# Antibody Fv variants against a DUF5071 domain-containing protein

Target, a DUF5071 domain-containing protein from Hyphomicrobiales: MIDVKGLIPRDKHDLDAVTTIQEAGYPAIAPILDELMEWTADGNWPVAHPLARFLSTLGRPIIEPVLRVLRGDDPTFKYFCLVTIVSALPVDVLKALESDLRRLAVNPSRWDKAEGVHEEAEAALLRLRS

Starting Fv, with heavy (HC) and light (LC) chains each numbered sequentially: VH: QVQLQESGPGLVKPSETLSLTCTVSGFSVTLFTLHWVRQAPGKGLEWLGVISFSGRTKYNTPFTSRLTISVDTSKNQFSLKLSSVTAADTAVYYCARKFMGAFDHWGQGTLVTVSS VL: EIVLTQSPDFQSVTPKEKVTITCRASQSISTMLHWYQQKPDQSPKLLIKHASTLESGIPSRFSGSGSGTDFTLTINSLEAEDAATYYCQQSDDLPLTFGQGTKLEIK

Computed backbone of the complex, before any changes:
Amino acid sequence: MIDVKGLIPRDKHDLDAVTTIQEAGYPAIAPILDELMEWTADGNWPVAHPLARFLSTLGRPIIEPVLRVLRGDDPTFKYFCLVTIVSALPVDVLKALESDLRRLAVNPSRWDKAEGVHEEAEAALLRLRS
Amino acid sequence: QVQLQESGPGLVKPSETLSLTCTVSGFSVTLFTLHWVRQAPGKGLEWLGVISFSGRTKYNTPFTSRLTISVDTSKNQFSLKLSSVTAADTAVYYCARKFMGAFDHWGQGTLVTVSS
Amino acid sequence: EIVLTQSPDFQSVTPKEKVTITCRASQSISTMLHWYQQKPDQSPKLLIKHASTLESGIPSRFSGSGSGTDFTLTINSLEAEDAATYYCQQSDDLPLTFGQGTKLEIK
């Protein structure tokens, strides 16, 4: 029996963990999705981009983890979530995020606005209207 | 290691178009907004504009009619074109990456002289 | 557009002394103010972000404080290598703007 908690990256440089996560795939890594999302929070971390790319392929299972980020209070995490994961979602999955994307585009916090979260949310909304 | 480097002609004639490219390594242009900032000789820093990886741009008001910023994600590059230049456009031009509101990495800068 | 006014424009300073540089914003920008050092013929280098957070690799003699409209950069024990021009920059609204700069020279 694989202990999936052992797959969580140990630090920002743990690219071997990312490879193992990709090989294990969904649904095996489902119990650690939120922990994996947290490792995408900073685009400067070597693990962040490849992990975000993998998470963007999961389809509907990624919706709730993404919503927890978009509804949170970390503007930098929201920004990277929008540009790495949300930007790569198929339109049918993206539709599930529409009300939260509209809130971020129209009513950004001062910190969200300063990080450009509202502009990336607007870009995602344009994909829903094209 | 994160690096940005400006390239392009150092001399441009008045009324022509100034064209620069910023080549990026150590990170993807898809992760951060990318900015152009300039500094006239002996003067301060002036923000010109920004581009996101999706091609969305914002320009400082004086430049809206003359400035075009573009990105080529396949080459990990972004570029600047400034049309109808005059001597007032002589400056060192920097490309920079913004992270958490601040410019954490800058190119080395390239001097562009506008002279007849 | 948010105007940042630095003070002083120029200061001649003695090594080991405490130096303060101020930046005033034309409207409240919360803590969305950042400080840069620029040495001759070099690009700017980020020192302080969000008013008071020291950037990785920057010596601890540098510190920042303030919020709203009034911000301060402090060098607690000046070293000769600190001779440079210092700029503040706000990230609260577009266009992004810089202060006019403060040049420090060593006596």

Every structure and binding effect described here was predicted by computation, not measured.

Design 1. With HC K98R + LC T31E, the modelled interface deteriorated sharply against the parent, the starting Fv. HC K98, in CDR-H3, had hydrogen-bonded to the backbone of target A114, while LC T31, in CDR-L1, only grazed target W111. The variant could not be placed reliably, so there were no new contacts to show which mutation did the damage.

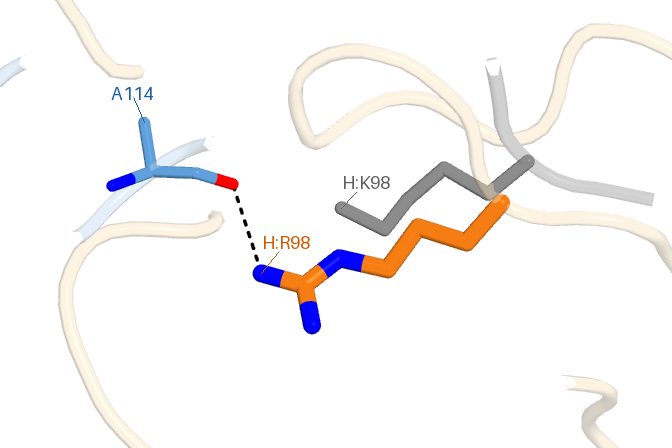
HC K98R beside target A114, with the old side chain gray, the new one orange and the target blue. The close-ups each come from a single predicted structure, whose polar contacts are dashed; the text counts only contacts that most of the models share.

Design 2. HC G101K also made the modelled interface much worse. The backbone of this CDR-H3 glycine had hydrogen-bonded to target E115, and with lysine no dependable binding mode emerged. A positive charge near a glutamate looks attractive, but there was probably no room for so long a side chain.

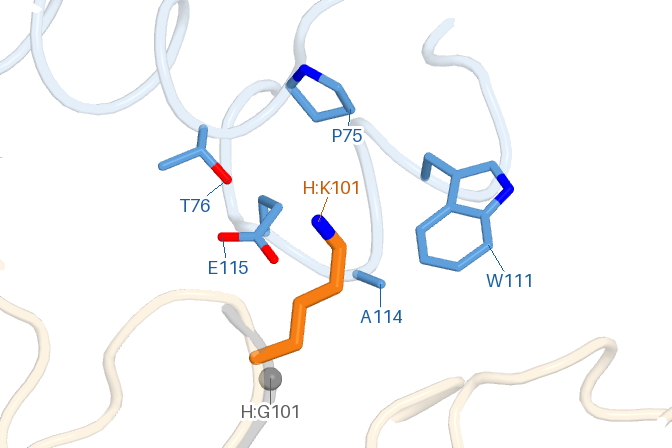
HC G101K laid onto the parent's pose, among target P75, T76, W111, A114 and E115.

Design 3. HC S52N + LC D92Q brought a large deterioration and left the modelled complex uncertain. HC S52, in CDR-H2, had merely brushed target E120, whereas LC D92, in CDR-L3, lay against target R110 and formed a salt bridge with it. Losing that charge pair was a plausible cause, though neither mutation was tested alone.

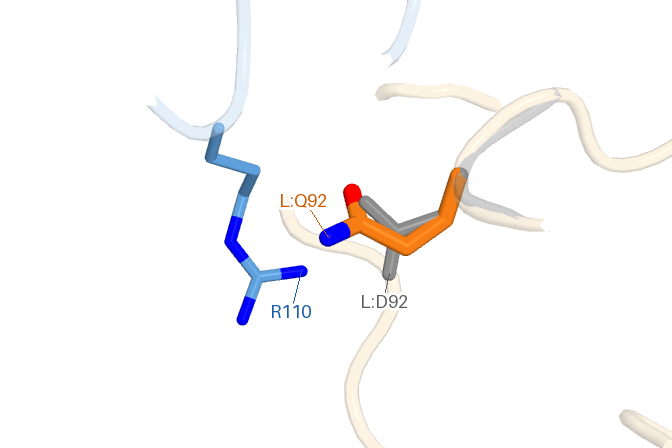
LC D92Q superimposed on the parent's pose, next to target R110.

Design 4. Under HC F99I + LC M32L, the modelled interface deteriorated severely. In the parent, HC F99 of CDR-H3 rested on target D42, T76 and F80, and LC M32 of CDR-L1 on target R110, W111 and A114. Both replacements were hydrophobic but branched, so shape may have mattered at either patch; no trustworthy placement was available to check.

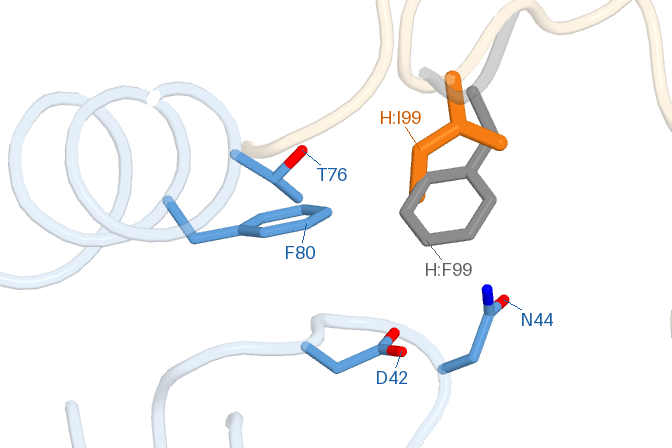
HC F99I laid onto the parent's pose, with target D42, N44, T76 and F80.

Design 5. HC R97S + LC L94V gave a far poorer modelled interface, again without a convincing orientation. HC R97, at the base of CDR-H3, had hydrogen-bonded to target N44, while LC L94, in CDR-L3, made no lasting contact. Serine was probably too short to replace the arginine, although an indirect effect of the valine remained possible.

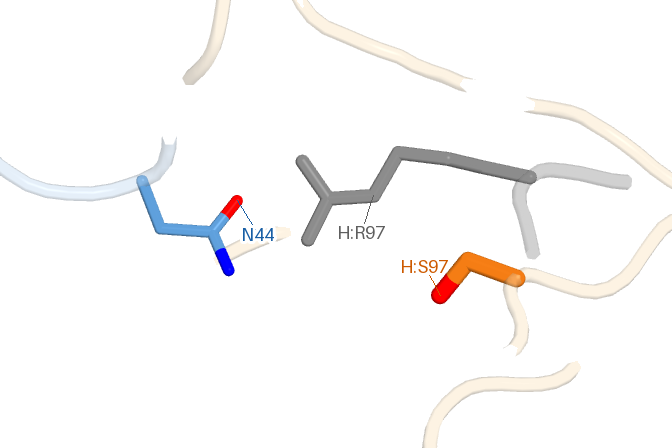
HC R97S beside target N44.

Design 6. The pair HC S52Y + HC R97L made the modelled interface deteriorate. Tyrosine replaced a glancing contact with target E120 by packing against target G116 and E119, and other CDR-H2 residues gained contacts. Leucine, however, lost the hydrogen bond to target N44, and HC L31 and F32 came away from target H49 and F80, respectively. Those losses apparently outweighed the gains, and the starting Fv remained the parent.

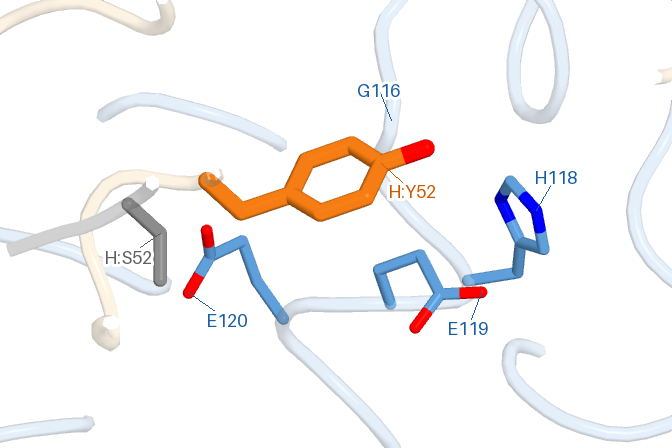
HC S52Y with target G116, H118, E119 and E120.

Design 7. With HC S28D, the modelled interface improved. This CDR-H1 serine had no regular partner, but aspartate hydrogen-bonded to target H49, a natural match for a carboxylate. HC F32 also settled against target N44, and HC K58 against target E119, suggesting that the new bond helped seat the heavy chain. This design became the parent.

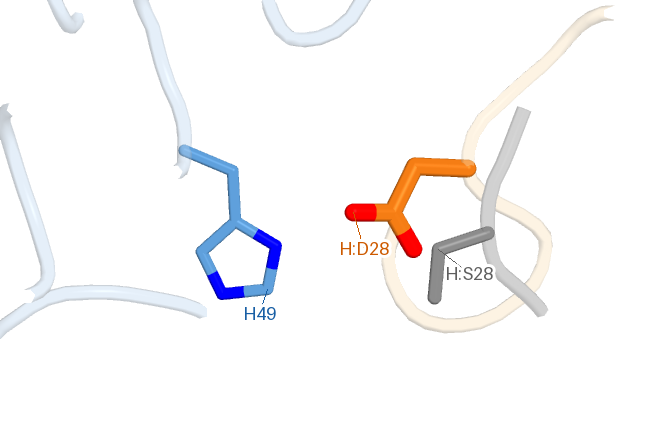
HC S28D beside target H49.

Design 8. HC R56Y + HC M100E improved the modelled interface greatly. In CDR-H2, arginine's salt bridge to target E120 gave way to tyrosine packing against target E119, while HC S54 picked up a hydrogen bond to target E120. In CDR-H3, methionine had rested on target T76, whereas glutamate only skimmed target T76 and E115. The ring offered the more visible explanation, but the contributions were not separated. Both mutations were carried forward.

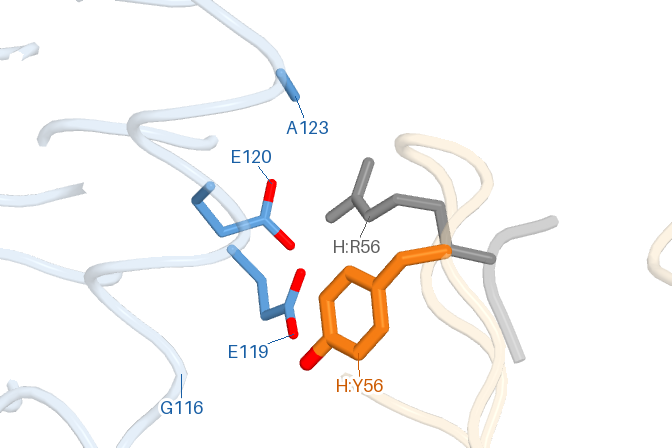
HC R56Y with target G116, E119, E120 and A123.

Design 9. LC M32L alone left the modelled interface essentially unchanged, and the parent was kept. Leucine covered target R110, W111 and A114 as methionine had, with some reshuffling of contacts around target R110 and E115. This tolerance pointed to HC F99I as the likelier problem in design 4, albeit on a different parent.

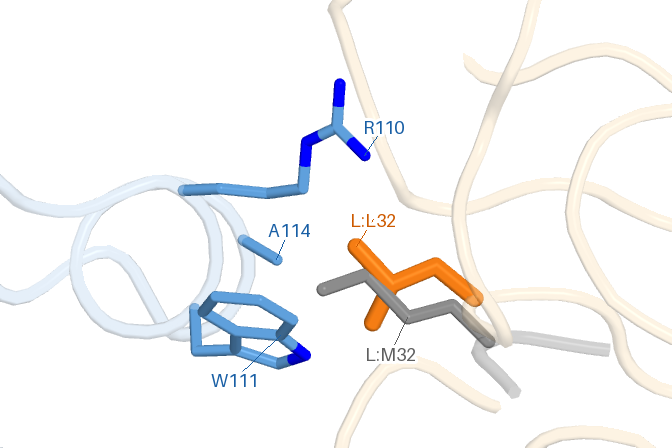
LC M32L against target R110, W111 and A114.

Design 10. The mutation HC Y56N caused the modelled interface to deteriorate. Tyrosine had lain against target E119, but asparagine found no stable contact, and the bond from HC S54 to target E120 disappeared too. The ring probably supplied reach and a broad face for the glutamate's methylenes that a small amide could not.

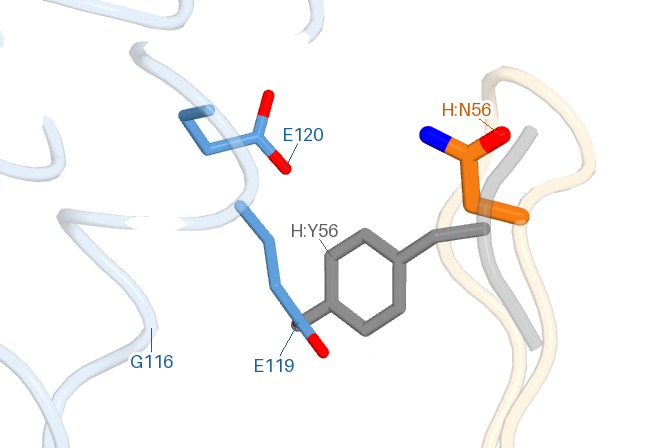
HC Y56N with target G116, E119 and E120.

Design 11. Combining HC G101A + LC M32L improved the modelled interface. Where glycine barely met target E115 in this parent, alanine made a backbone hydrogen bond to it and packed against target A114. Leucine kept methionine's partners, and LC S30 gained contact with target R110. Because LC M32L alone had been neutral, the gain probably came from alanine, whose methyl seemed to fit where lysine had not. The double mutant became the parent.

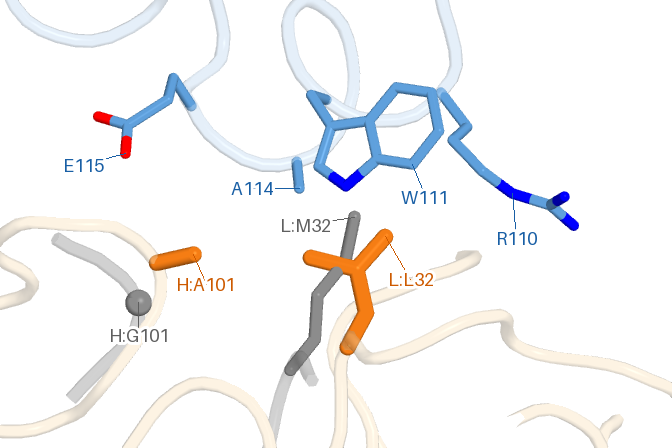
HC G101A and LC M32L with target R110, W111, A114 and E115.

Design 12. LC S30D + LC L32I made no appreciable difference to the modelled interface and was not retained. In CDR-L1, aspartate leaned on target R110 as serine had, without forming a salt bridge. Isoleucine preserved leucine's contacts with target R110, W111 and A114, and added packing between LC H50 and target W111 brought no evident benefit.

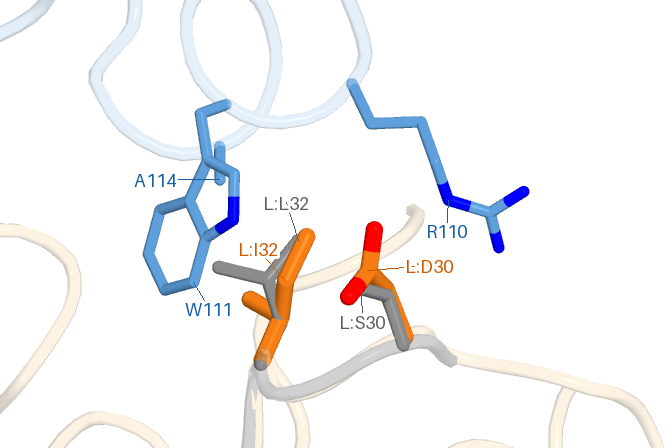
LC S30D and LC L32I with target R110, W111 and A114.

Design 13. With HC F99L, the modelled interface deteriorated. Phenylalanine had spanned target D42 and F80, whereas leucine reached only F80. Hydrophobicity alone therefore seemed insufficient, and the site appeared to need the length and flat surface of the ring.

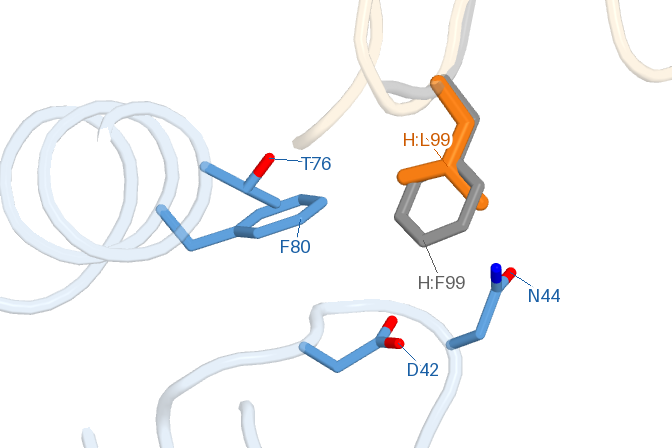
HC F99L with target D42, N44, T76 and F80.

Design 14. HC D28S + HC F99L likewise yielded a poorer modelled interface than the parent's. Leucine again lost target D42, and serine gave up what had become a faint contact with target H49. New hydrogen bonds to target Y79 and E120 apparently did not compensate, as HC L31 left target G43 and HC K58 lost its salt bridge to target E119. Since HC F99L was harmful alone, any cost of HC D28S was unclear.

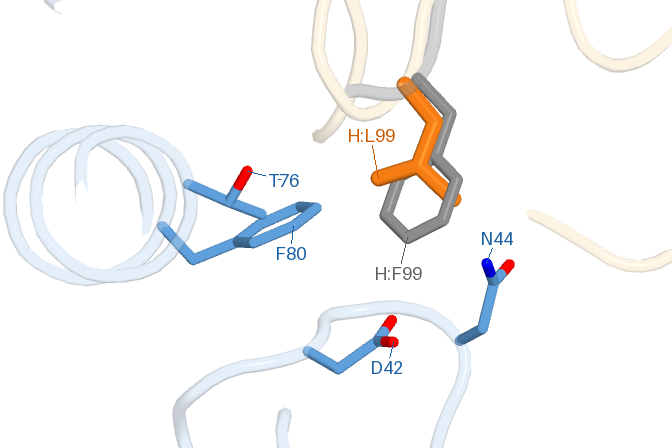
HC F99L in the double mutant, with target D42, N44, T76 and F80.

Design 15. After HC K98W + LC S30Y, the modelled interface held about level, and the parent stood. Tryptophan kept lysine's hydrogen bond to the backbone of target A114, suggesting that a positive charge was dispensable there. Tyrosine retained serine's packing on target R110, hydrogen-bonded to it and reached target W111. The contacts did not explain why these additions brought no net gain.

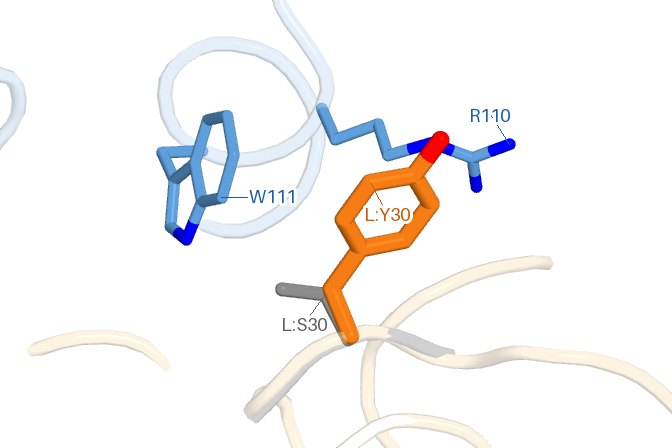
LC S30Y with target R110 and W111.

The best overall was design 11, carrying HC S28D + HC R56Y + HC M100E + HC G101A + LC M32L. Its interface was confidently modelled and greatly improved over the start.

Its sequences: VH: QVQLQESGPGLVKPSETLSLTCTVSGFDVTLFTLHWVRQAPGKGLEWLGVISFSGYTKYNTPFTSRLTISVDTSKNQFSLKLSSVTAADTAVYYCARKFEAAFDHWGQGTLVTVSS VL: EIVLTQSPDFQSVTPKEKVTITCRASQSISTLLHWYQQKPDQSPKLLIKHASTLESGIPSRFSGSGSGTDFTLTINSLEAEDAATYYCQQSDDLPLTFGQGTKLEIK

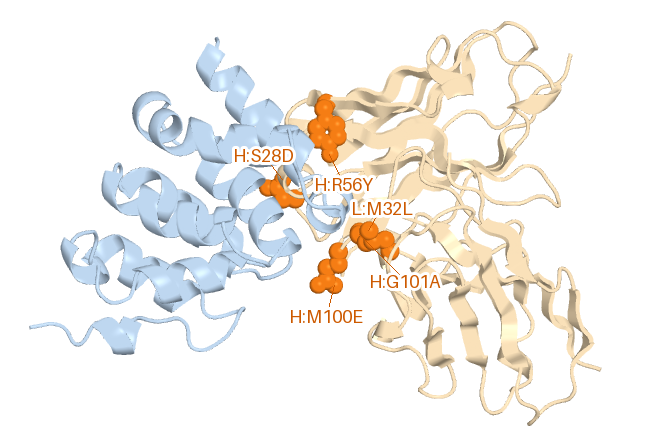
The final complex, with the target pale blue, the Fv pale orange and side chains differing from the start as orange spheres.

The predictions favored hydrophobic and aromatic packing around target G43 and F80, supplied by HC L31, F32 and F99, with HC R97 donating a hydrogen bond to target N44 and an aspartate at HC 28 near target H49. At target E119 and E120, they favored a ring at HC 56, supported by the HC K58 salt bridge and the HC S54 hydrogen bond. Target A114 and E115 suited a small alanine at HC 101 and a hydrogen-bond donor at HC 98, where lysine and tryptophan served but arginine failed in a double mutant. HC E100 rested on target T76, its own contribution unresolved.

Around target R110 and W111, methionine, leucine or isoleucine sufficed at LC 32, while acidic LC D92 and D93 paired with target R110 and K113. The predictions argued against lysine at HC 101, asparagine at HC 56 and aliphatic replacements for HC F99, and, on the weaker evidence of paired mutations, against removing HC R97 or the charge of LC D92.